The target is BRICHOS domain-containing protein 5, from Elasmobranchii.

Target sequence: MVSQSAVVNKEEDLVTFHIMDRNHTAVVLFDSKNGLVCYQPGGGNICLVRKMLAADQKNIHTVITAQKHKLLLPRNETQFSREYLGILSRKKVDPLTLGDHIDRLCNHTSIYWLQKSNRPAQQRLIYFCIDICFPNNVCVSVCFYYLPD

Starting minibinder sequence: MKKTEKEEAIEFFIELLEEFLEAGFPIYIDKEVFDALSGYKEFRKLIKKYENNFILRDENGSVYIYPRDYPPK

Predicted complex (target, then binder):
């Protein structure tokens, strides 16, 4: 069973999730000042970056307004959705272009841009997913896939 | 579709897969994709390299790769 915690830096408008799944910790960083979301899915050797969307702002607001720093609750009545994010290019992104927080998280990694897709083709893909849960009983399963052209 | 471009994409994916296997990250792969990748020597070498570190499960058209350190009881 996965567990999650969130660290809020209110002055920097930054929320960082630590998602623990057995032997590893995925990191998801929401940088509202720079309008970016960064995923470090597991081994610490890659980072995946996308632009922040309005739905992200809504979900992050619930984290920032949560009054106690608790572990995220079990998902008894959780509303669940799934998002597919494609790795668009094998070309690495320069961490210096991503703001200080993502630079610090990822400057020792390979960084790739993501594209959100509403309906990725099932037969194109090798993919892996992580679950991100917010205090308002909403969880999003974020699935990363590689798009061959 | 260019053959070299497809081969580069597969090599890139195999490198990503190795990063996640090394880190112990659970991964799932569409079964048809898994079977197709099994035709590539580099993929078979990767699976054999980590065969003592993970468990394969076939679940609803996907192959699920779990680190052995966290198998169910």
């Amino acid at each position: 069973m996965v567990s999650q915690s969130a660290v809020v830096n209110k002055e920097e408008d930054l929320v960082t999730f630590h998602i623990m799944d057995r032997n590893h910790t995925a990191v998801v960083l929401f940088d509202s000042k720079n309008g970016l979301v960064c995923y470090q899915p597991g081994g610490g050797n890659i980072c995946l970056v996308r632009k922040m969307l309005a739905a992200d702002q809504k979900n992050i607001h619930t984290v920032i307004t949560a009054q106690k720093h608790k572990l995220l609750l079990p998902r008894n009545e959780t509303q669940f959705s799934r998002e597919y994010l494609g790795i668009l290019s094998r070309k690495k992104v320069d961490p210096l272009t991503l703001g200080d927080h993502i630079d610090r998280l990822c400057n020792h990694t390979s960084i790739y841009w993501l594209q959100k897709s509403n309906r990725p083709a099932q037969q194109r893909l090798i993919y892996f997913c992580i679950d991100i849960c917010f205090p308002n009983n909403v969880c999003v399963s974020v699935c990363f896939y590689y798009l061959p052209d | 579709m260019k053959k070299t471009e497809k081969e580069e994409a597969i090599e890139f994916f195999i490198e990503l897969l190795e990063e996640f296997l090394e880190a112990g990250f659970p991964i799932y792969i569409d079964k048809e994709v898994f079977d197709a990748l099994s035709g590539y020597k580099e993929f078979r070498k990767l699976i054999k390299k980590y065969e003592n570190n993970f468990i394969l499960r076939d679940e609803n058209g996907s192959v699920y790769i779990y680190p052995r350190d966290y198998p169910p009881k």

All structures and outcomes here were computed rather than measured, with each change judged by how a model rated the predicted interface.

## Mutant 1: positions 12 and 28

Binder Phe12, nestled against target Ile87, Arg90, Tyr112 and Tyr146, was changed to Leu. Binder Tyr28, which met target Tyr127 through packing and a backbone hydrogen bond, became Ala. Predicted affinity fell, and the binder could not be placed reliably. Losing either ring may have cost important packing.

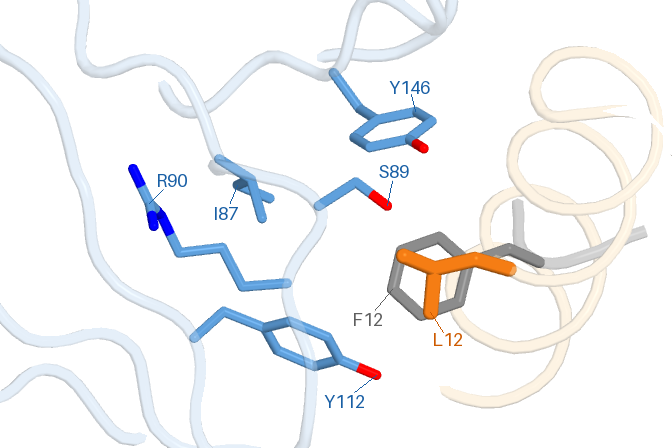
Phe12 to Leu near target Ile87, Arg90, Tyr112 and Tyr146, with the old side chain gray, the new one orange and target residues blue. Dashes in these pictures mark polar contacts in a single prediction; a bond that most other predictions lack is treated as absent in the text.

## Mutant 2: positions 33 and 70

The starting binder next received Val33 to Ile and Tyr70 to Phe. Val33 touched target Leu125, while Tyr70 had no consistent partner. Predicted affinity held steady. Ile33 kept the same contact, Phe70 found none, and binder Leu17 reached target Ile126. Both conservative changes seemed tolerated, but were not kept.

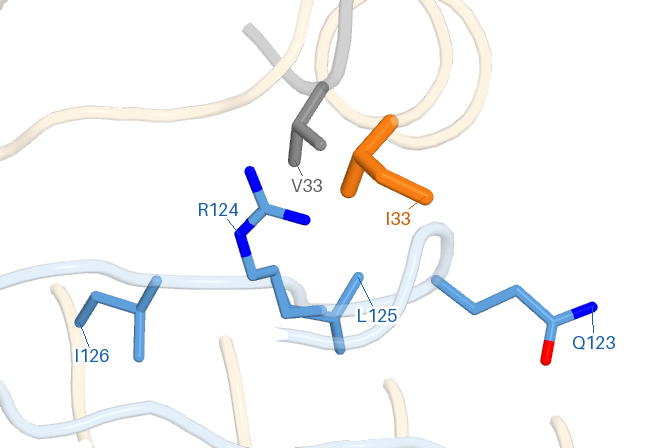
Val33 to Ile beside target Leu125 and Ile126.

## Mutant 3: positions 1 and 70

Met1 to Lys and Tyr70 to Ala altered two binder loop residues without lasting target contacts. Predicted affinity was essentially unchanged. Neither replacement engaged the target, probably explaining the indifference, although binder Phe20 lost touch with target Ile46.

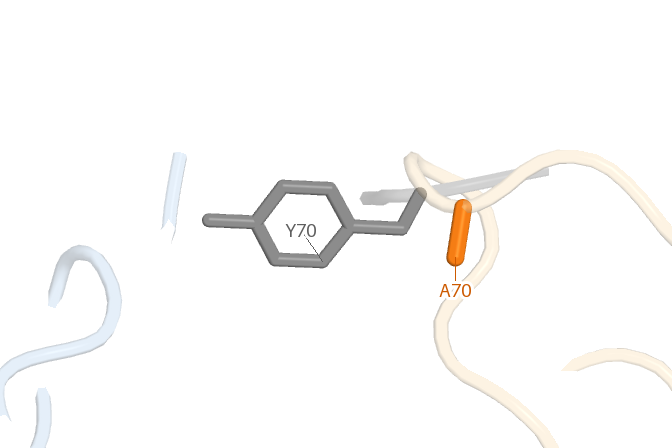
Tyr70 to Ala, with the old binder overlaid on the new pose and no target residue near enough to draw.

## Mutant 4: positions 12 and 25

Binder Phe12 went to Ile, and Phe25, a loop residue lying against target His24, Pro41, Gly42 and Phe128, went to Asn. The pair was predicted to diminish binding, and no dependable pose emerged. Ile lacks a flat aromatic face and Asn is small and polar, so either patch may have been poorly covered.

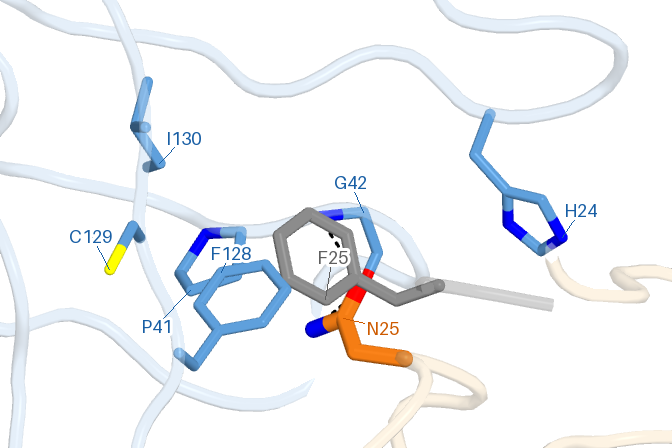
Phe25 to Asn near target His24, Pro41, Gly42 and Phe128.

## Mutant 5: positions 5 and 16

In the binder's first helix, Glu5, near the like-charged target Asp149, became Lys, and Leu16, touching target Ile87, became Glu. Predicted affinity was lower, with the binder's placement uncertain. A carboxylate beside hydrophobic Ile87 was a plausible cause, since burying charge is costly.

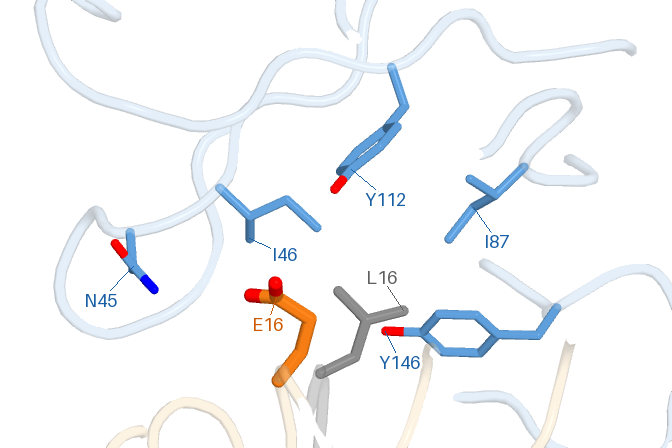
Leu16 to Glu near target Ile46, Ile87 and Tyr112.

## Mutant 6: positions 12, 29 and 37

This mutant combined Phe12 to Tyr, Ile29 to Leu and Leu37 to Phe. Besides the Phe12 site, these involved binder Ile29's contact with target Ile126; Leu37 had no regular partner. Predicted affinity fell, and the model settled on no convincing complex. Position 12 may need Phe's particular shape and nonpolar character, though the other changes could have disturbed the fold.

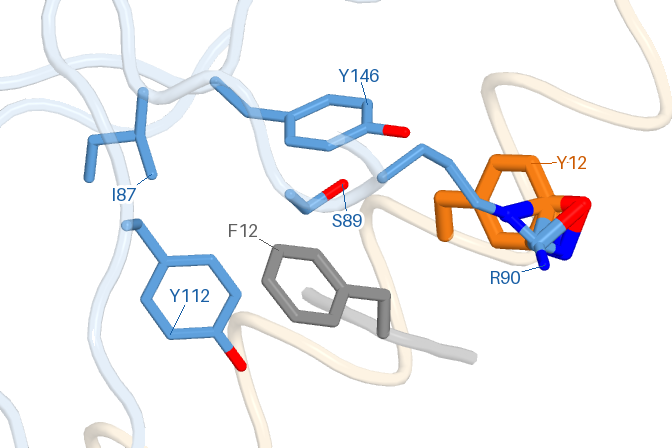
Phe12 to Tyr among target Ile87, Arg90, Tyr112 and Tyr146.

## Mutant 7: positions 9 and 20

Binder Ala9, resting on target Tyr146, was changed to Asp, and Phe20, against target Ile46 and Phe128, to Leu. Predicted affinity rose, making this the best design so far.

Asp9 formed a salt bridge with target Arg90, hydrogen-bonded to Tyr146 and touched Pro148, while Leu20 retained only Phe128. Binder Gly24 and Pro67 engaged target Asn23, and binder Asp30 made a backbone hydrogen bond with target Leu125. The new polar pairings may have outweighed repulsion between Asp9 and target Asp149, although Leu20 could also have helped.

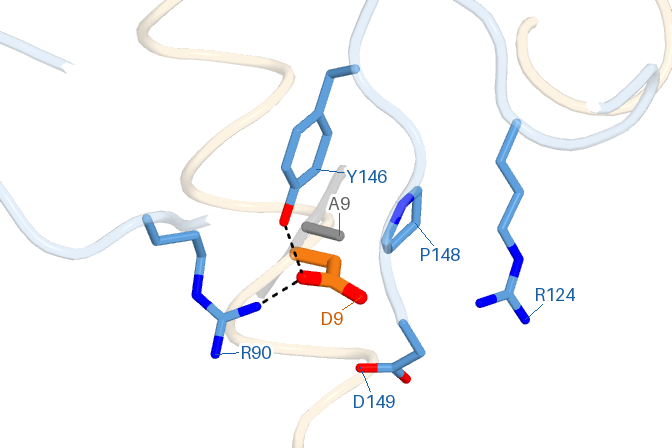
Ala9 to Asp near target Arg90, Tyr146, Pro148 and Asp149.

## Mutant 8: positions 8 and 9

On that new background, Glu8 to Arg and Asp9 to Trp replaced two binder residues salt-bridged to target Arg90. Predicted affinity fell sharply, leaving no credible pose. Arg90 probably faced repulsion and crowding where it had found complementary charges.

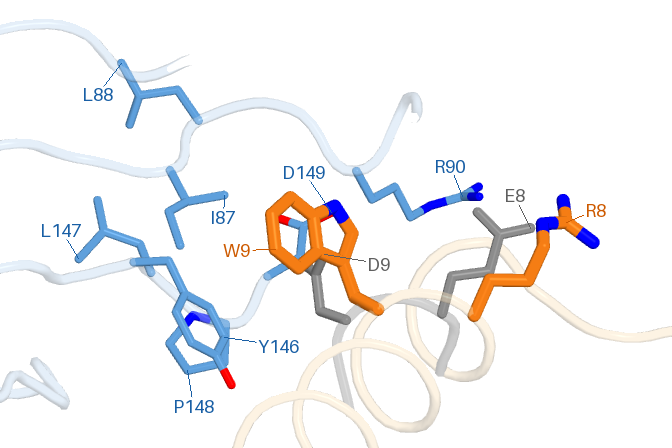
Glu8 to Arg and Asp9 to Trp near target Arg90 and Tyr146.

## Mutant 9: positions 16 and 32

Binder Leu16, now only grazing target Ile46, Ile87 and Tyr146, became Ile, and Glu32, without a stable partner, became Leu. Predicted affinity stayed level, and neither change was retained. Ile16 packed against target Ile46, apparently an adequate hydrophobic substitute, while Leu32 remained unengaged.

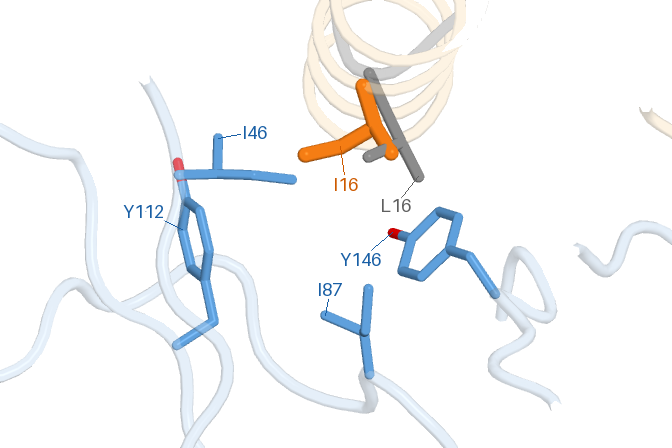
Leu16 to Ile near target Ile46, Ile87 and Tyr146.

## Mutant 10: positions 13 and 70

Phe13 to Ala removed a binder ring touching target Ile126 and Pro148. Tyr70 to Phe altered another, which by now lay against target Asn23. The combination was predicted to boost binding and was carried forward.

Ala13 contacted target Tyr146, and Phe70 reached both Arg22 and Asn23. Less bulk may have let the helix sit closer. Phe70 had appeared neutral in mutant 2, but made no steady contact there, so its share remained open.

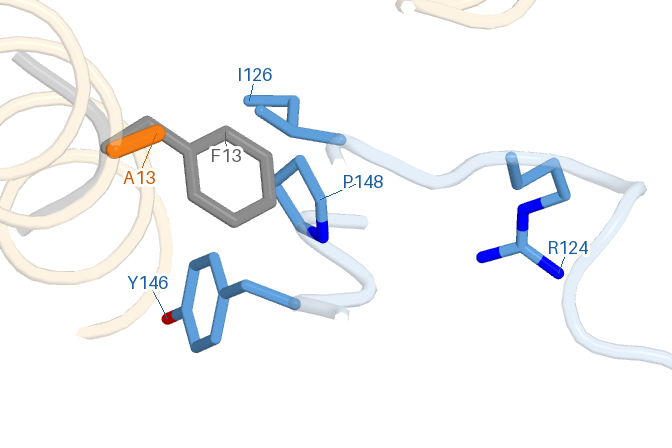
Phe13 to Ala near target Ile126, Tyr146 and Pro148.

## Mutant 11: positions 15 and 19

Binder Glu15, with no persistent contact, went to Met, and Glu19, hydrogen-bonded to target Asn45, went to Leu. Predicted affinity was higher, and this became the best design so far.

Met15 brushed target Tyr112 and Leu19 packed against Gly44 and Ile46, while binder Ala23 loosened from target Gly42. Nonpolar coverage may have repaid the lost hydrogen bond.

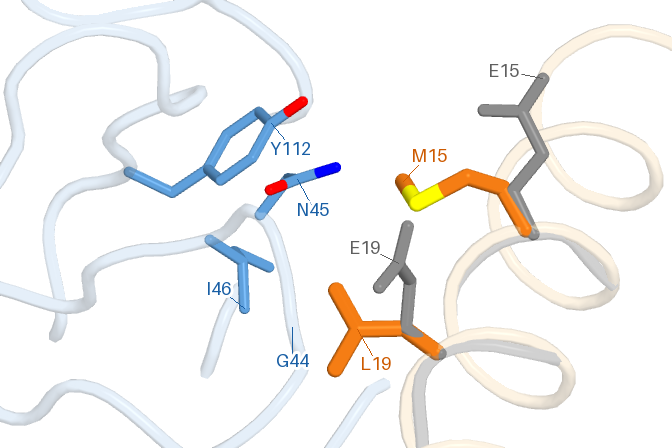
Glu15 to Met and Glu19 to Leu near target Asn45, Ile46 and Tyr112.

## Mutant 12: positions 23 and 25

Binder Ala23, skimming target Asn23, His24 and Gly42, became Val. Binder Phe25, covering target His24, Pro41, Phe128 and Ile130, became Thr. Predicted affinity was much lower.

Val23 touched target Gly42, but Thr25 only grazed Arg22 and Phe128, and binder Pro67 left target Asn23. As in mutant 4, a small polar residue seemed a poor substitute for the ring, though Val23 may have contributed.

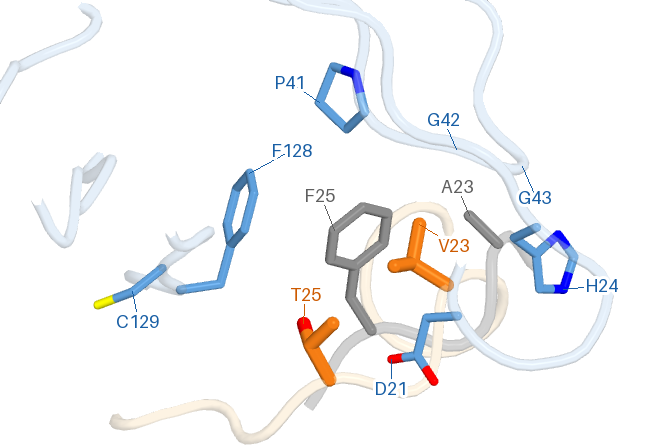
Ala23 to Val and Phe25 to Thr near target His24, Pro41, Gly42 and Phe128.

## Mutant 13: positions 15, 19 and 67

The binder changes were Met15 to Arg, Leu19 to Ile and Pro67 to Ala. The old residues met target Tyr112 (lightly), Gly44 and Ile46, and Asn23, respectively. Predicted affinity hardly moved, so the changes were dropped.

Arg15 hydrogen-bonded to target Ser110, Ile19 kept Ile46, and Ala67 kept Asn23. Binder Glu8 also packed against target Arg90. These positions seemed to accept alternatives.

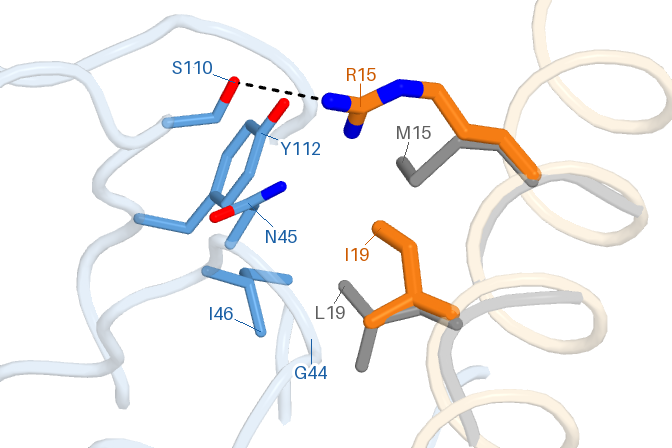
Met15 to Arg and Leu19 to Ile near target Ile46, Ser110 and Tyr112.

## Mutant 14: positions 23 and 30

Binder Ala23, lightly touching the target around Gly42, went to Gln. Binder Asp30, packed against target Arg124 and backbone-bonded to Leu125, went to Glu. Predicted affinity fell.

Gln23 touched target Gly42. Glu30 kept the backbone bond but lost Arg124, and binder Phe25 lost target Ile130. As with Val, added bulk at position 23 may have displaced the neighboring loop.

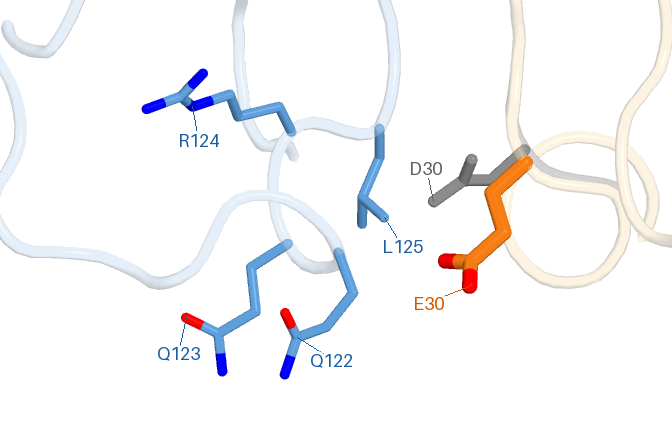
Asp30 to Glu beside target Arg124 and Leu125.

## Mutant 15: positions 5, 19 and 30

Binder Glu5, now salt-bridged to target Arg90, became Lys. Leu19, against target Gly44 and Ile46, returned to Glu, and Asp30, beside target Arg124 and Leu125, became Pro. Together they were predicted to boost binding, and all were kept.

Lys5 touched the oppositely charged target Asp149, Glu19 regained its hydrogen bond to Asn45, and Pro30 packed against Tyr127. Pro cannot donate a backbone hydrogen bond, but its ring may have compensated. Binder Leu17 lost target Ile126. No change could be credited alone, although the tolerance of Lys5 pointed toward Glu16 as the problem in mutant 5.

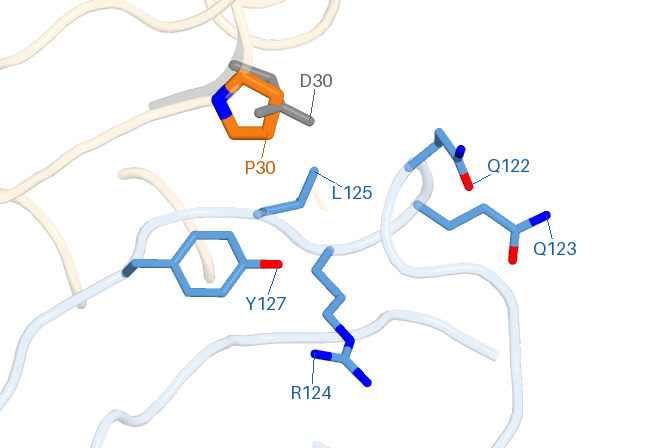
Asp30 to Pro near target Arg124, Leu125 and Tyr127.

## Mutant 16: positions 8 and 29

Binder Glu8, paired with target Arg90, was changed to Leu, and Ile29, against target Ile126, to Thr. Predicted affinity was about the same, and neither was adopted. Leu8 packed against target Arg90, while Thr29 lightly touched Arg124, Leu125 and Ile126. The Glu8 salt bridge seemed dispensable, perhaps because Asp9 remained.

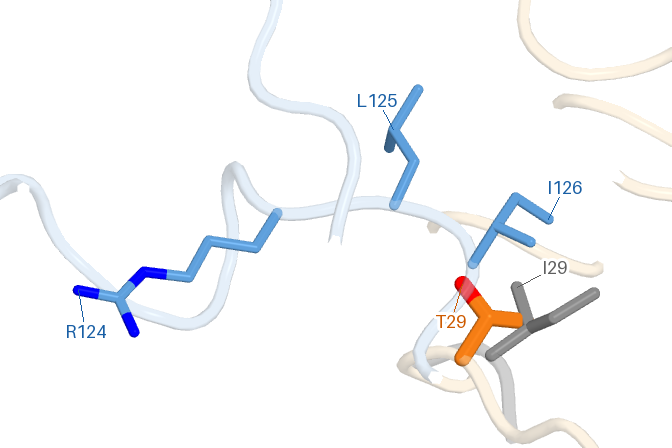
Ile29 to Thr beside target Arg124, Leu125 and Ile126.

## What the predictions favor

Mutant 15 was the best overall, with a confidently modelled interface and far higher predicted affinity than the start.

Final sequence: MKKTKKEEDIEFAIMLLEELLEAGFPIYIPKEVFDALSGYKEFRKLIKKYENNFILRDENGSVYIYPRDFPPK

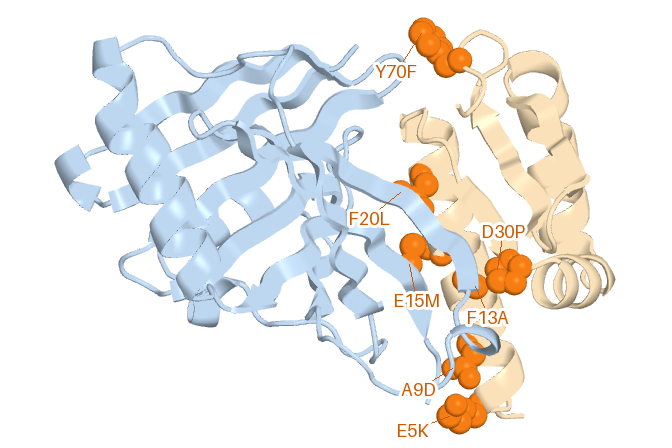
The final complex, with the target pale blue, the binder pale orange and side chains differing from the start as orange spheres.

Although no change was tested alone, the predictions favored two aromatic anchors on the binder: Phe12 against target Ile87, Arg90, Tyr112 and Tyr146, and Phe25 against target His24, Pro41, Phe128 and Ile130. Binder Tyr28 and Pro30 lay along target Tyr127, with hydrophobic residues at 20 and 33 covering target Phe128 and Leu125.

Around these, the predictions favored binder Asp9 for target Arg90 and Tyr146, Lys5 near target Asp149, small residues at 13 and 23, and Phe70 by target Arg22 and Asn23. Binder positions 15 and 19 accepted polar or nonpolar side chains. The changes to avoid, all from mutants with lower predicted affinity, were replacing either anchor, removing the Tyr28 ring, placing an acid at 16, enlarging 23, and presenting positive charge and bulk together to target Arg90.